Designing a minibinder against universal stress protein UspA3

The target is universal stress protein UspA3 from Methanosarcinaceae.

Target sequence: MEAINFKKIMVATDGSPCSGLVAEKGIELARLSGGKVYAVYVVSTAYLAPINGDSFPMSVDPYWESIHEAWDKQGHEAVNSVKSLGEMKGINVEPVLLEGNPAEELIRYAEEEKMDIVVMGTLGKTGLDRLLLGSVAENLVRHSKVPVMVVRDKCDI

Starting binder: MEREIRFGDDVFVVDADDDDALTGIIEYLDDNEYVVPHRQDDGSYLVILIRIKDDRLEFSAARVTLDD

In silico complex, binder last:
């Protein structure tokens, strides 16, 4: 009879102030199971969806290029922050940046890389008096074949 | 209508009229408790409760259906 074996643990981070709590729990899971963490941030491309689709320029409006660059930089900072947390605890963390629809890319990557478990937060942003499951988390819970560990985000009020 | 969901000796009371049965469980979790919901083909969930206690992982499970 064998114990739970989490060798490949995916931590989905959005770089928000609360994402450190989620990362800490993913790293703790890796420490207890002897696993490796993959810190994943998805740079959303929803803003790049073509309105008319007939554009032939290789680049988008400079305004959107600036936004994309900022989000890419934020993504690098987010996953490297998780890596730094893991190093403090002796846990191997591989930073990963993806581009696309957050839920679709997380599901795809977890399945393609044969992750044992995905760790993500609830990210309740709307109410002071009720926890809401974020749309990305709900999508993964509903559609991911890889088990999804949901960590309650406990940010200060 | 309230509904009880049992994980071993632990009982969680959630609102059965709510599509957020999983969210209700999550709201009652302690800092050392986590849930791993796994959607089944029939639309129900196999929910694993993970506890971290004394540097060990403890597991219990419950089946949760949306149709009450």
């Amino acid at each position: 009879m064998e114990a739970i074996n989490f060798k490949k643990i995916m931590v989905a981070t959005d770089g928000s102030p609360c994402s450190g709590l989620v990362a800490e729990k993913g790293i703790e899971l890796a420490r207890l199971s002897g696993g490796k963490v993959y810190a994943v941030y998805v740079v959303s491309t929803a803003y790049l969806a073509p309105i008319n689709g007939d554009s032939f320029p290789m680049s988008v409006d400079p305004y959107w290029e600036s936004i994309h660059e900022a989000w890419d930089k934020q993504g690098h900072e987010a996953v490297n922050s998780v890596k730094s947390l893991g190093e403090m605890k002796g846990i191997n963390v591989e930073p990963v940046l993806l581009e696309g629809n957050p839920a679709e890319e997380l599901i795809r990557y977890a399945e393609e890389e044969k992750m044992d478990i995905v760790v993500m937060g609830t990210l309740g942003k709307t109410g002071l008096d009720r926890l809401l499951l974020g749309s990305v988390a709900e999508n993964l819970v509903r559609h991911s074949k890889v088990p999804v560990m949901v960590v309650r985000d406990k940010c200060d009020i | 209508m309230e509904r009880e969901i049992r994980f071993g000796d632990d009982v969680f009371v959630v609102d059965a009229d709510d599509d957020d049965a999983l969210t209700g469980i999550i709201e009652y979790l302690d800092d050392n408790e986590y849930v791993v919901p796994h959607r089944q083909d029939d639309g129900s969930y196999l929910v694993i409760l993970i506890r971290i206690k004394d540097d060990r992982l403890e597991f219990s499970a419950a089946r949760v259906t949306l149709d009450d």

Every structure and binding outcome here is a computed prediction, and none has been measured.

1. Would a binder with P to T at position 37 be preferred over the starting design? Result: No, neither is predicted to bind better. Threonine generally suits a strand, here the third, better than proline does, yet neither version can be placed reliably on the target. The start remains the working design.

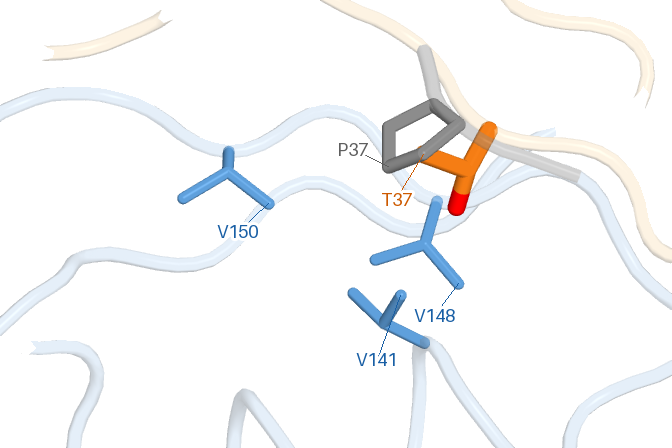
P to T at position 37, with the old side chain in gray, the new in orange, and target V141, V148 and V150 in blue. These views use one predicted model apiece and draw its polar contacts as dashes; some don't hold up in repeat predictions, and the text doesn't count them.

2. If Y to Q at position 28 were the only change, would binding stay the same? Result: No, it is predicted to increase. The binder now settles into a credible position, although the smaller, polar glutamine in its first helix only grazes target R152. So faint a contact does not explain the gain. This becomes the working design.

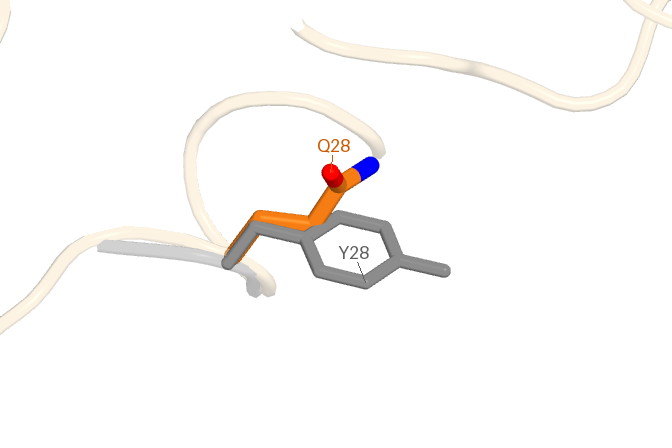
Y to Q at position 28, with no target residue near enough to draw.

3. Were the binder to carry E to F at position 27, how would it fare? Result: Far worse than the working design, by prediction. This helix glutamate lies against target L131 and hydrogen-bonds through its backbone to target R152. With phenylalanine, the model no longer docks convincingly. Perhaps the bulky ring fits poorly, or a negative charge is useful near that arginine. We keep E27.

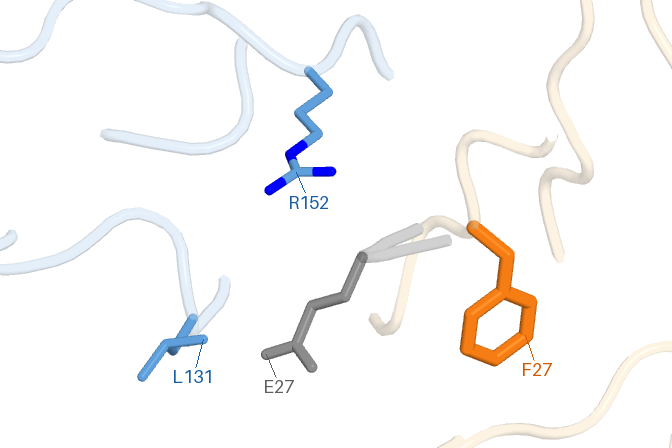
E to F at position 27, laid onto the earlier design's pose beside target L131 and R152.

4. Would I to V at position 26 be preferred for engaging the target? Result: No, the two are predicted to bind about equally. In the same helix, isoleucine rests against target V150 and R152, while the shorter valine meets target L131 instead. One nonpolar contact apparently serves as well as another. I26 stays.

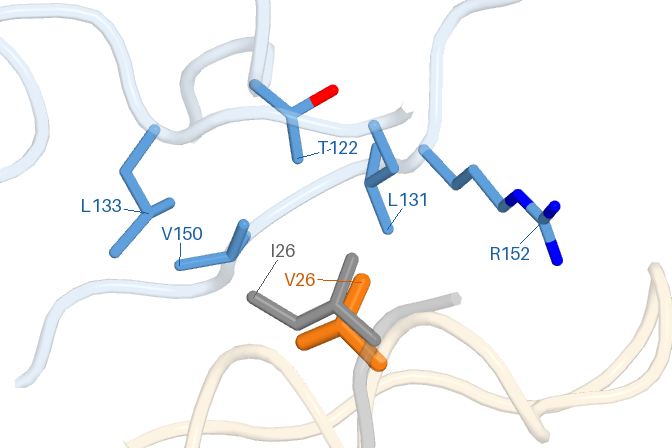
I to V at position 26, among target T122, L131, L133, V150 and R152.

5. If D to E at position 55 were the only difference, would binding hold steady? Result: Yes, it is expected to stay about the same. Either acid reaches from this binder loop to form a salt bridge with target R31, so the extra length seems to add nothing. D55 stays.

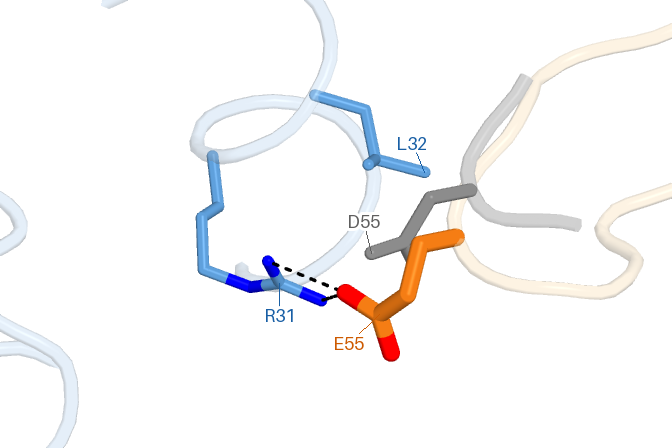
D to E at position 55, near target R31 and L32.

6. How would a binder with D to N at position 67 fare? Result: Likely on par with the working design in predicted binding. Neither residue, in the binder's tail, makes lasting contact with the target, which may be why removing the charge matters little. The substitution is set aside.

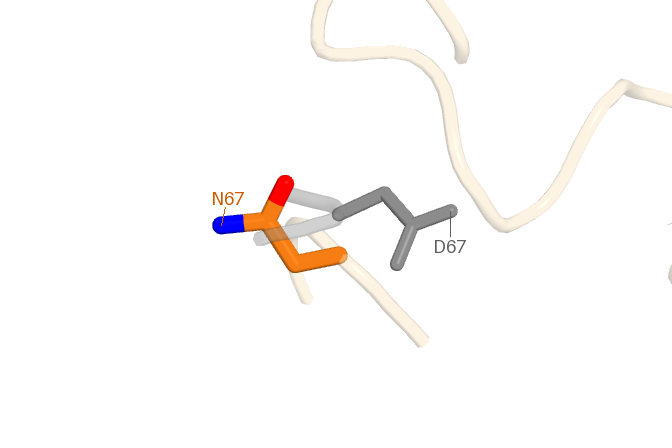
D to N at position 67, with no target residue close enough to show.

7. Would D to P at position 31, together with Y to Q at position 34, be preferred? Result: No, the working design is predicted to bind better. Binder D31, in a loop, forms a salt bridge with target K154. Binder Y34, in the third strand, hydrogen-bonds to target K25 and lies against K25, M149 and V151. The variant has no dependable placement. Proline removes a charge and restricts the backbone, but this round cannot separate the two substitutions, and neither is kept.

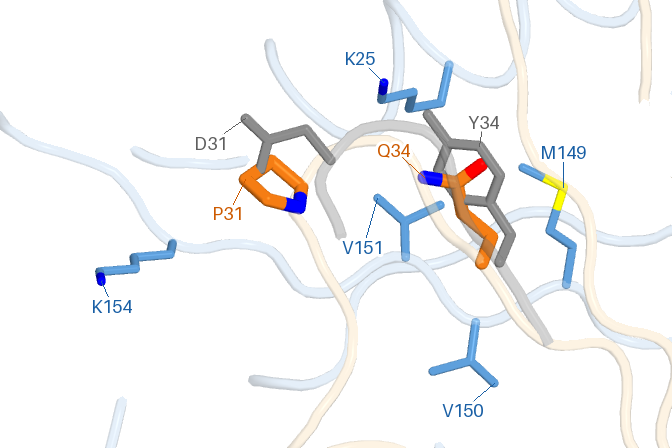
Y to Q at position 34 and D to P at position 31, with target K25, M149, V150, V151 and K154.

8. With D to I at position 55 alone, would binding remain the same? Result: Yes, the prediction is about unchanged. The salt bridge to target R31 disappears, and isoleucine just brushes target L32. Binder D54 gains a backbone hydrogen bond to R31, while binder Y34 loses its bond to target K25. The bridge therefore looks dispensable, but with no gain, D55 stays.

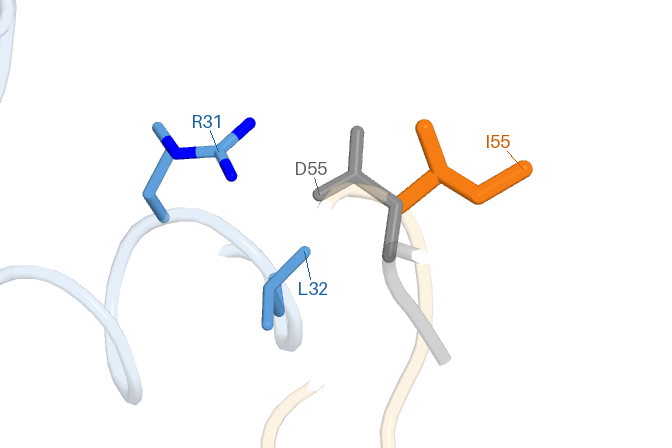
D to I at position 55, beside target R31 and L32.

9. Were the binder to carry P to F at position 37 and D to P at position 67, how would it fare? Result: Better, by prediction. Like proline, F37 sits against target V141 and V150, but it adds a backbone hydrogen bond with target V148. Phenylalanine has the backbone NH that proline lacks, which plausibly helps the strands pair. In the tail, the backbone of P67 now bonds to target R142. Binder L22 gains contact with target L133 and V141, and binder Y45 with R142, while binder D31 loses its bridge to target K154. Neither substitution can take sole credit, and both enter the working design.

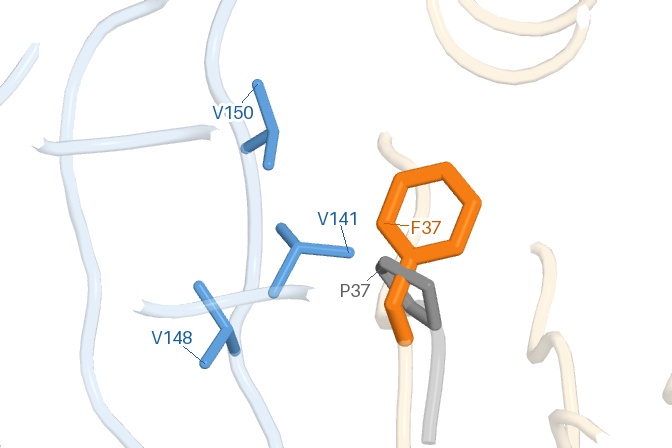
P to F at position 37, with target V141, V148 and V150.

10. Would D to N at position 20, T to A at position 23 and R to P at position 39 be preferred? Result: No, predicted binding favors the working design. Loop residue 20, previously free, now hydrogen-bonds to the backbone of target L131 and L133 and touches L132. Helix residue 23 shifts from target L132 to L131. In the third strand, binder R39 loses its hydrogen bond to the backbone of target R142, and proline merely rests against that residue. The lost bond may outweigh the new ones. All three are dropped.

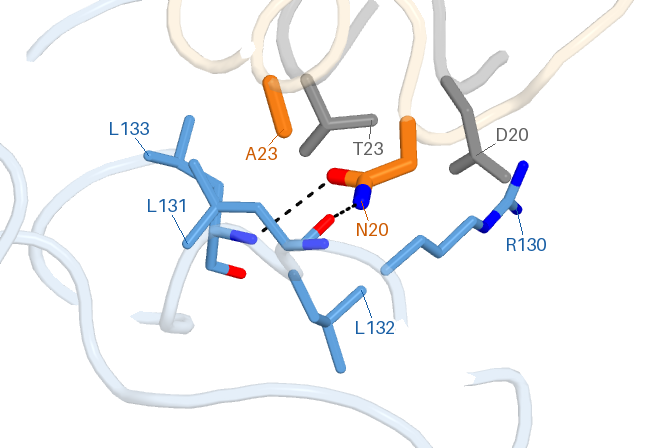
T to A at position 23 and D to N at position 20, near target R130, L131, L132 and L133.

11. If L to I at position 22 and Y to Q at position 34 were the only differences, would binding stay the same? Result: No, it is predicted to increase. Helix residue I22 keeps the nonpolar contacts with target L133 and V141. Q34 still lies against target K25 and M149, but gives up V151 and the hydrogen bond to K25. Binder I50 newly meets target F6. These contacts do not clearly explain the gain, though they show glutamine can be accommodated, which casts suspicion on the proline in round 7. Both substitutions are carried forward.

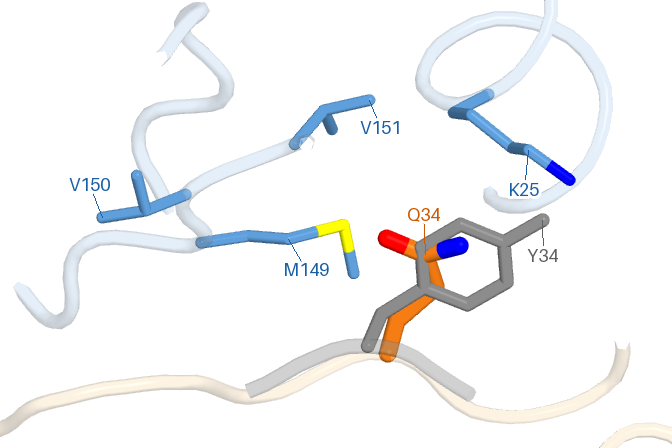
Y to Q at position 34, with target K25, M149, V150 and V151.

12. How would the binder fare with only R to P at position 39? Result: Likely worse in predicted binding. Proline touches target R142 and S144, but cannot donate arginine's hydrogen bond to the R142 backbone, and it may also distort the strand. Since it hurts on its own, it could account for round 10. R39 stays.

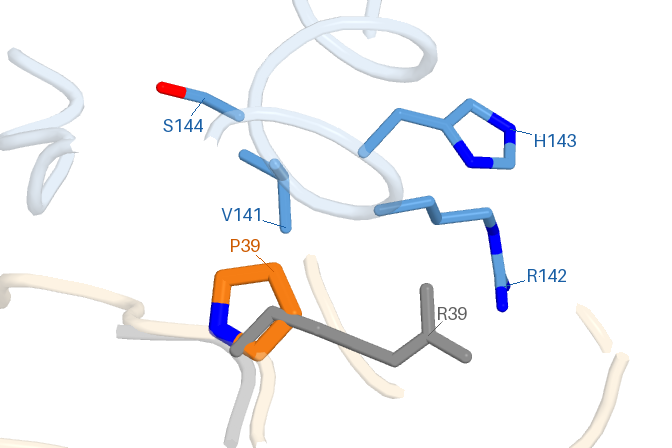
R to P at position 39, beside target V141, R142, H143 and S144.

13. Would F to M at position 37, Y to W at position 45 and D to T at position 55 be preferred? Result: No, the working design is expected to bind better. M37 keeps target V141 and the backbone bond with V148, but loses V150. W45, in the fourth strand, touches target R142 as well as V141. T55 gives up the bridge to target R31 and only skims L32. Binder I52 also loses L32, while binder D54 gains a backbone bond to R31. Given the tolerance at position 55 in round 8, thinner nonpolar contact is a plausible cause, though no substitution is isolated. None is kept.

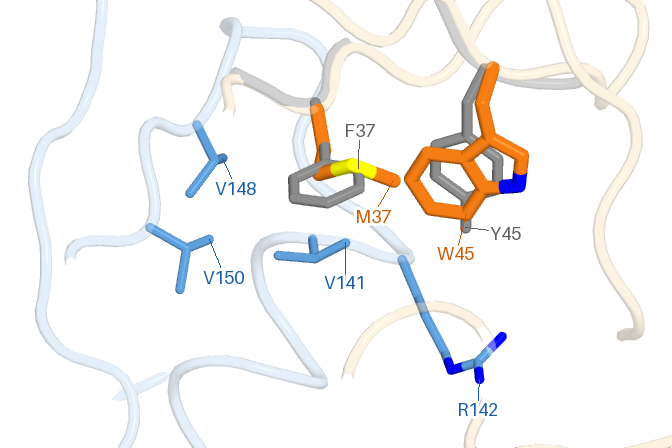
F to M at position 37 and Y to W at position 45, with target V141, R142, V148 and V150.

14. If D to N at position 20 were the only difference, would binding remain the same? Result: Yes, roughly so in the prediction. Neither loop residue holds on to the target, so the hydrogen bonds of round 10 do not recur. Binder T23 settles against target L131 without evident benefit. D20 stays.

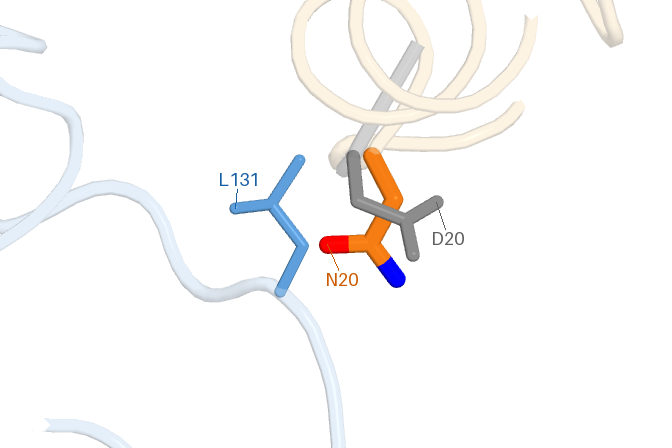
D to N at position 20, near target L131.

15. Were the binder to carry T to A at position 23 and R to P at position 39, how would it fare? Result: Worse, by prediction. Where threonine grazed target L131 and L133, alanine sits against L131, and binder D18 gains a salt bridge with target R130. But P39 again forfeits the bond to the target R142 backbone, and round 12 makes it the likely cause. Both are dropped.

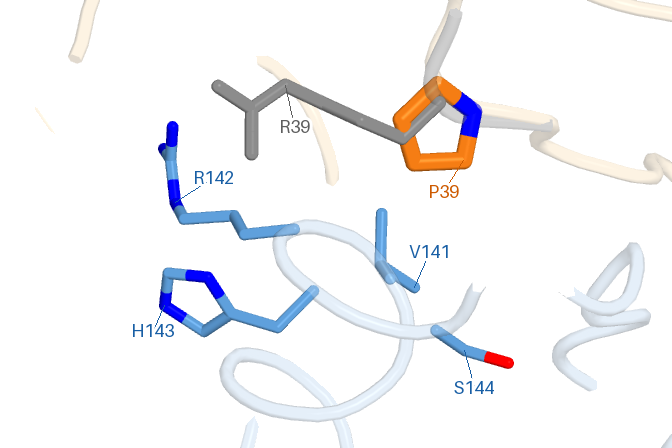
R to P at position 39, with target V141, R142, H143 and S144.

16. Would D to N at position 20, I to V at position 26 and I to V at position 52 be preferred? Result: No, predicted binding is about equal. N20 only brushes target R130. V26 trades target T122 for L131 while keeping V150 and R152. V52, in the fourth strand, keeps target L32 but loses E28. The main nonpolar contacts survive, which may explain the tie. The working design is unchanged.

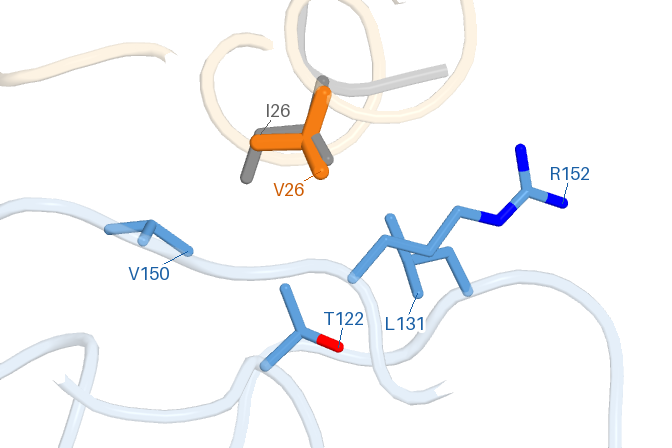
I to V at position 26, among target T122, L131, V150 and R152.

17. With L to A at position 29 alone, would binding stay the same? Result: No, it is predicted to increase. Leucine, in the loop after the helix, hardly reaches target R152, whereas the backbone of A29 hydrogen-bonds to it. Binder D31 gains a salt bridge with that same arginine, and binder I22 and T23 gain contact with target R142 and L131, respectively. The smaller side chain probably lets this region settle closer. A29 joins the working design.

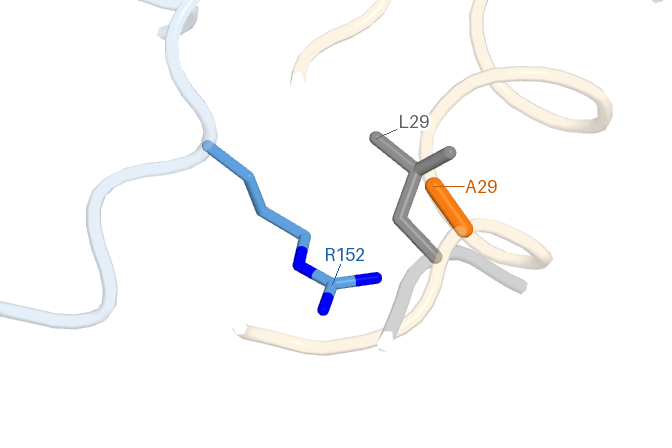
L to A at position 29, beside target R152.

18. How would the binder fare with T to A at position 23, G to N at position 24 and I to V at position 52? Result: Likely better in predicted binding. A23 only skims target L131 and L133, where threonine sat against L131. Position 24 makes no lasting contact either way, and V52 keeps target L32 while losing E28. The contacts do not explain the gain. Alanine and asparagine may steady the helix better than threonine and glycine, but no substitution is isolated here. All three are kept.

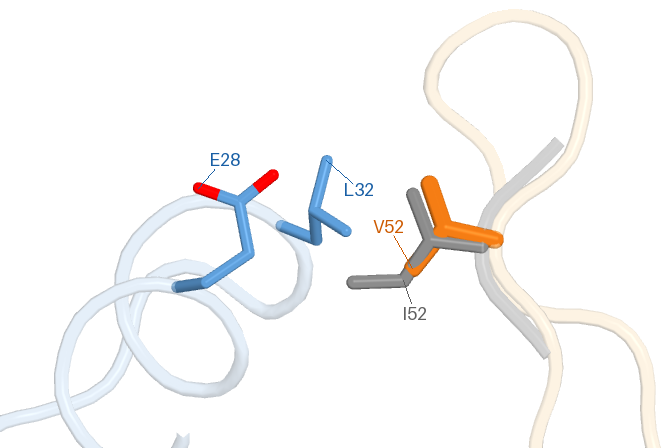
I to V at position 52, with target E28 and L32.

The design from round 18 is the best overall, with a confidently modelled interface and predicted binding far better than the start's.

Final binder: MEREIRFGDDVFVVDADDDDAIANIIEQADDNEQVVFHRQDDGSYLVILIRVKDDRLEFSAARVTLPD

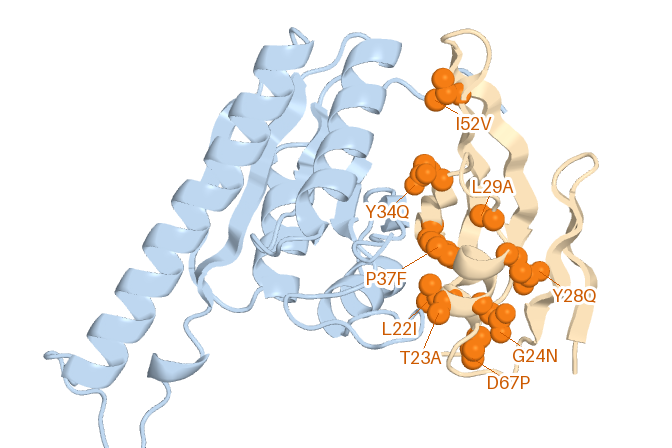
The final complex, with the target pale blue, the binder pale orange, and side chains that differ from the start as orange spheres.

So what does this target want? The predictions favor a binder strand that pairs with the target's own, through backbone bonds from binder V35 to target V150 and binder F37 to target V148. Binder V36 covers target I117, P147, V148 and M149, and a large nonpolar side chain at 37 spans target V141 and V150. Binder H38 and R39 donate hydrogen bonds to the backbone of target K145 and R142. Binder Y45 and P67 also engage R142, and either glutamine or tyrosine at 34 can lie against target K25 and M149.

Along the helix, the models favor aliphatic residues at binder positions 22 and 26, facing target L131, L133, V141 and V150. Target R152 is well served by binder E27, a small residue at 29 and an acid at 31. Glutamine is favored over tyrosine at 28, for reasons the contacts leave open. Nonpolar binder residues L46, I48, I50, V52, L57 and F59 together cover target M1, I4, F6, L29 and L32.

Binder positions 20 and 55 appear tolerant of the substitutions tried. The predictions argue against phenylalanine at 27 and proline at 39, and more tentatively against proline at 31 and the combination of M37, W45 and T55.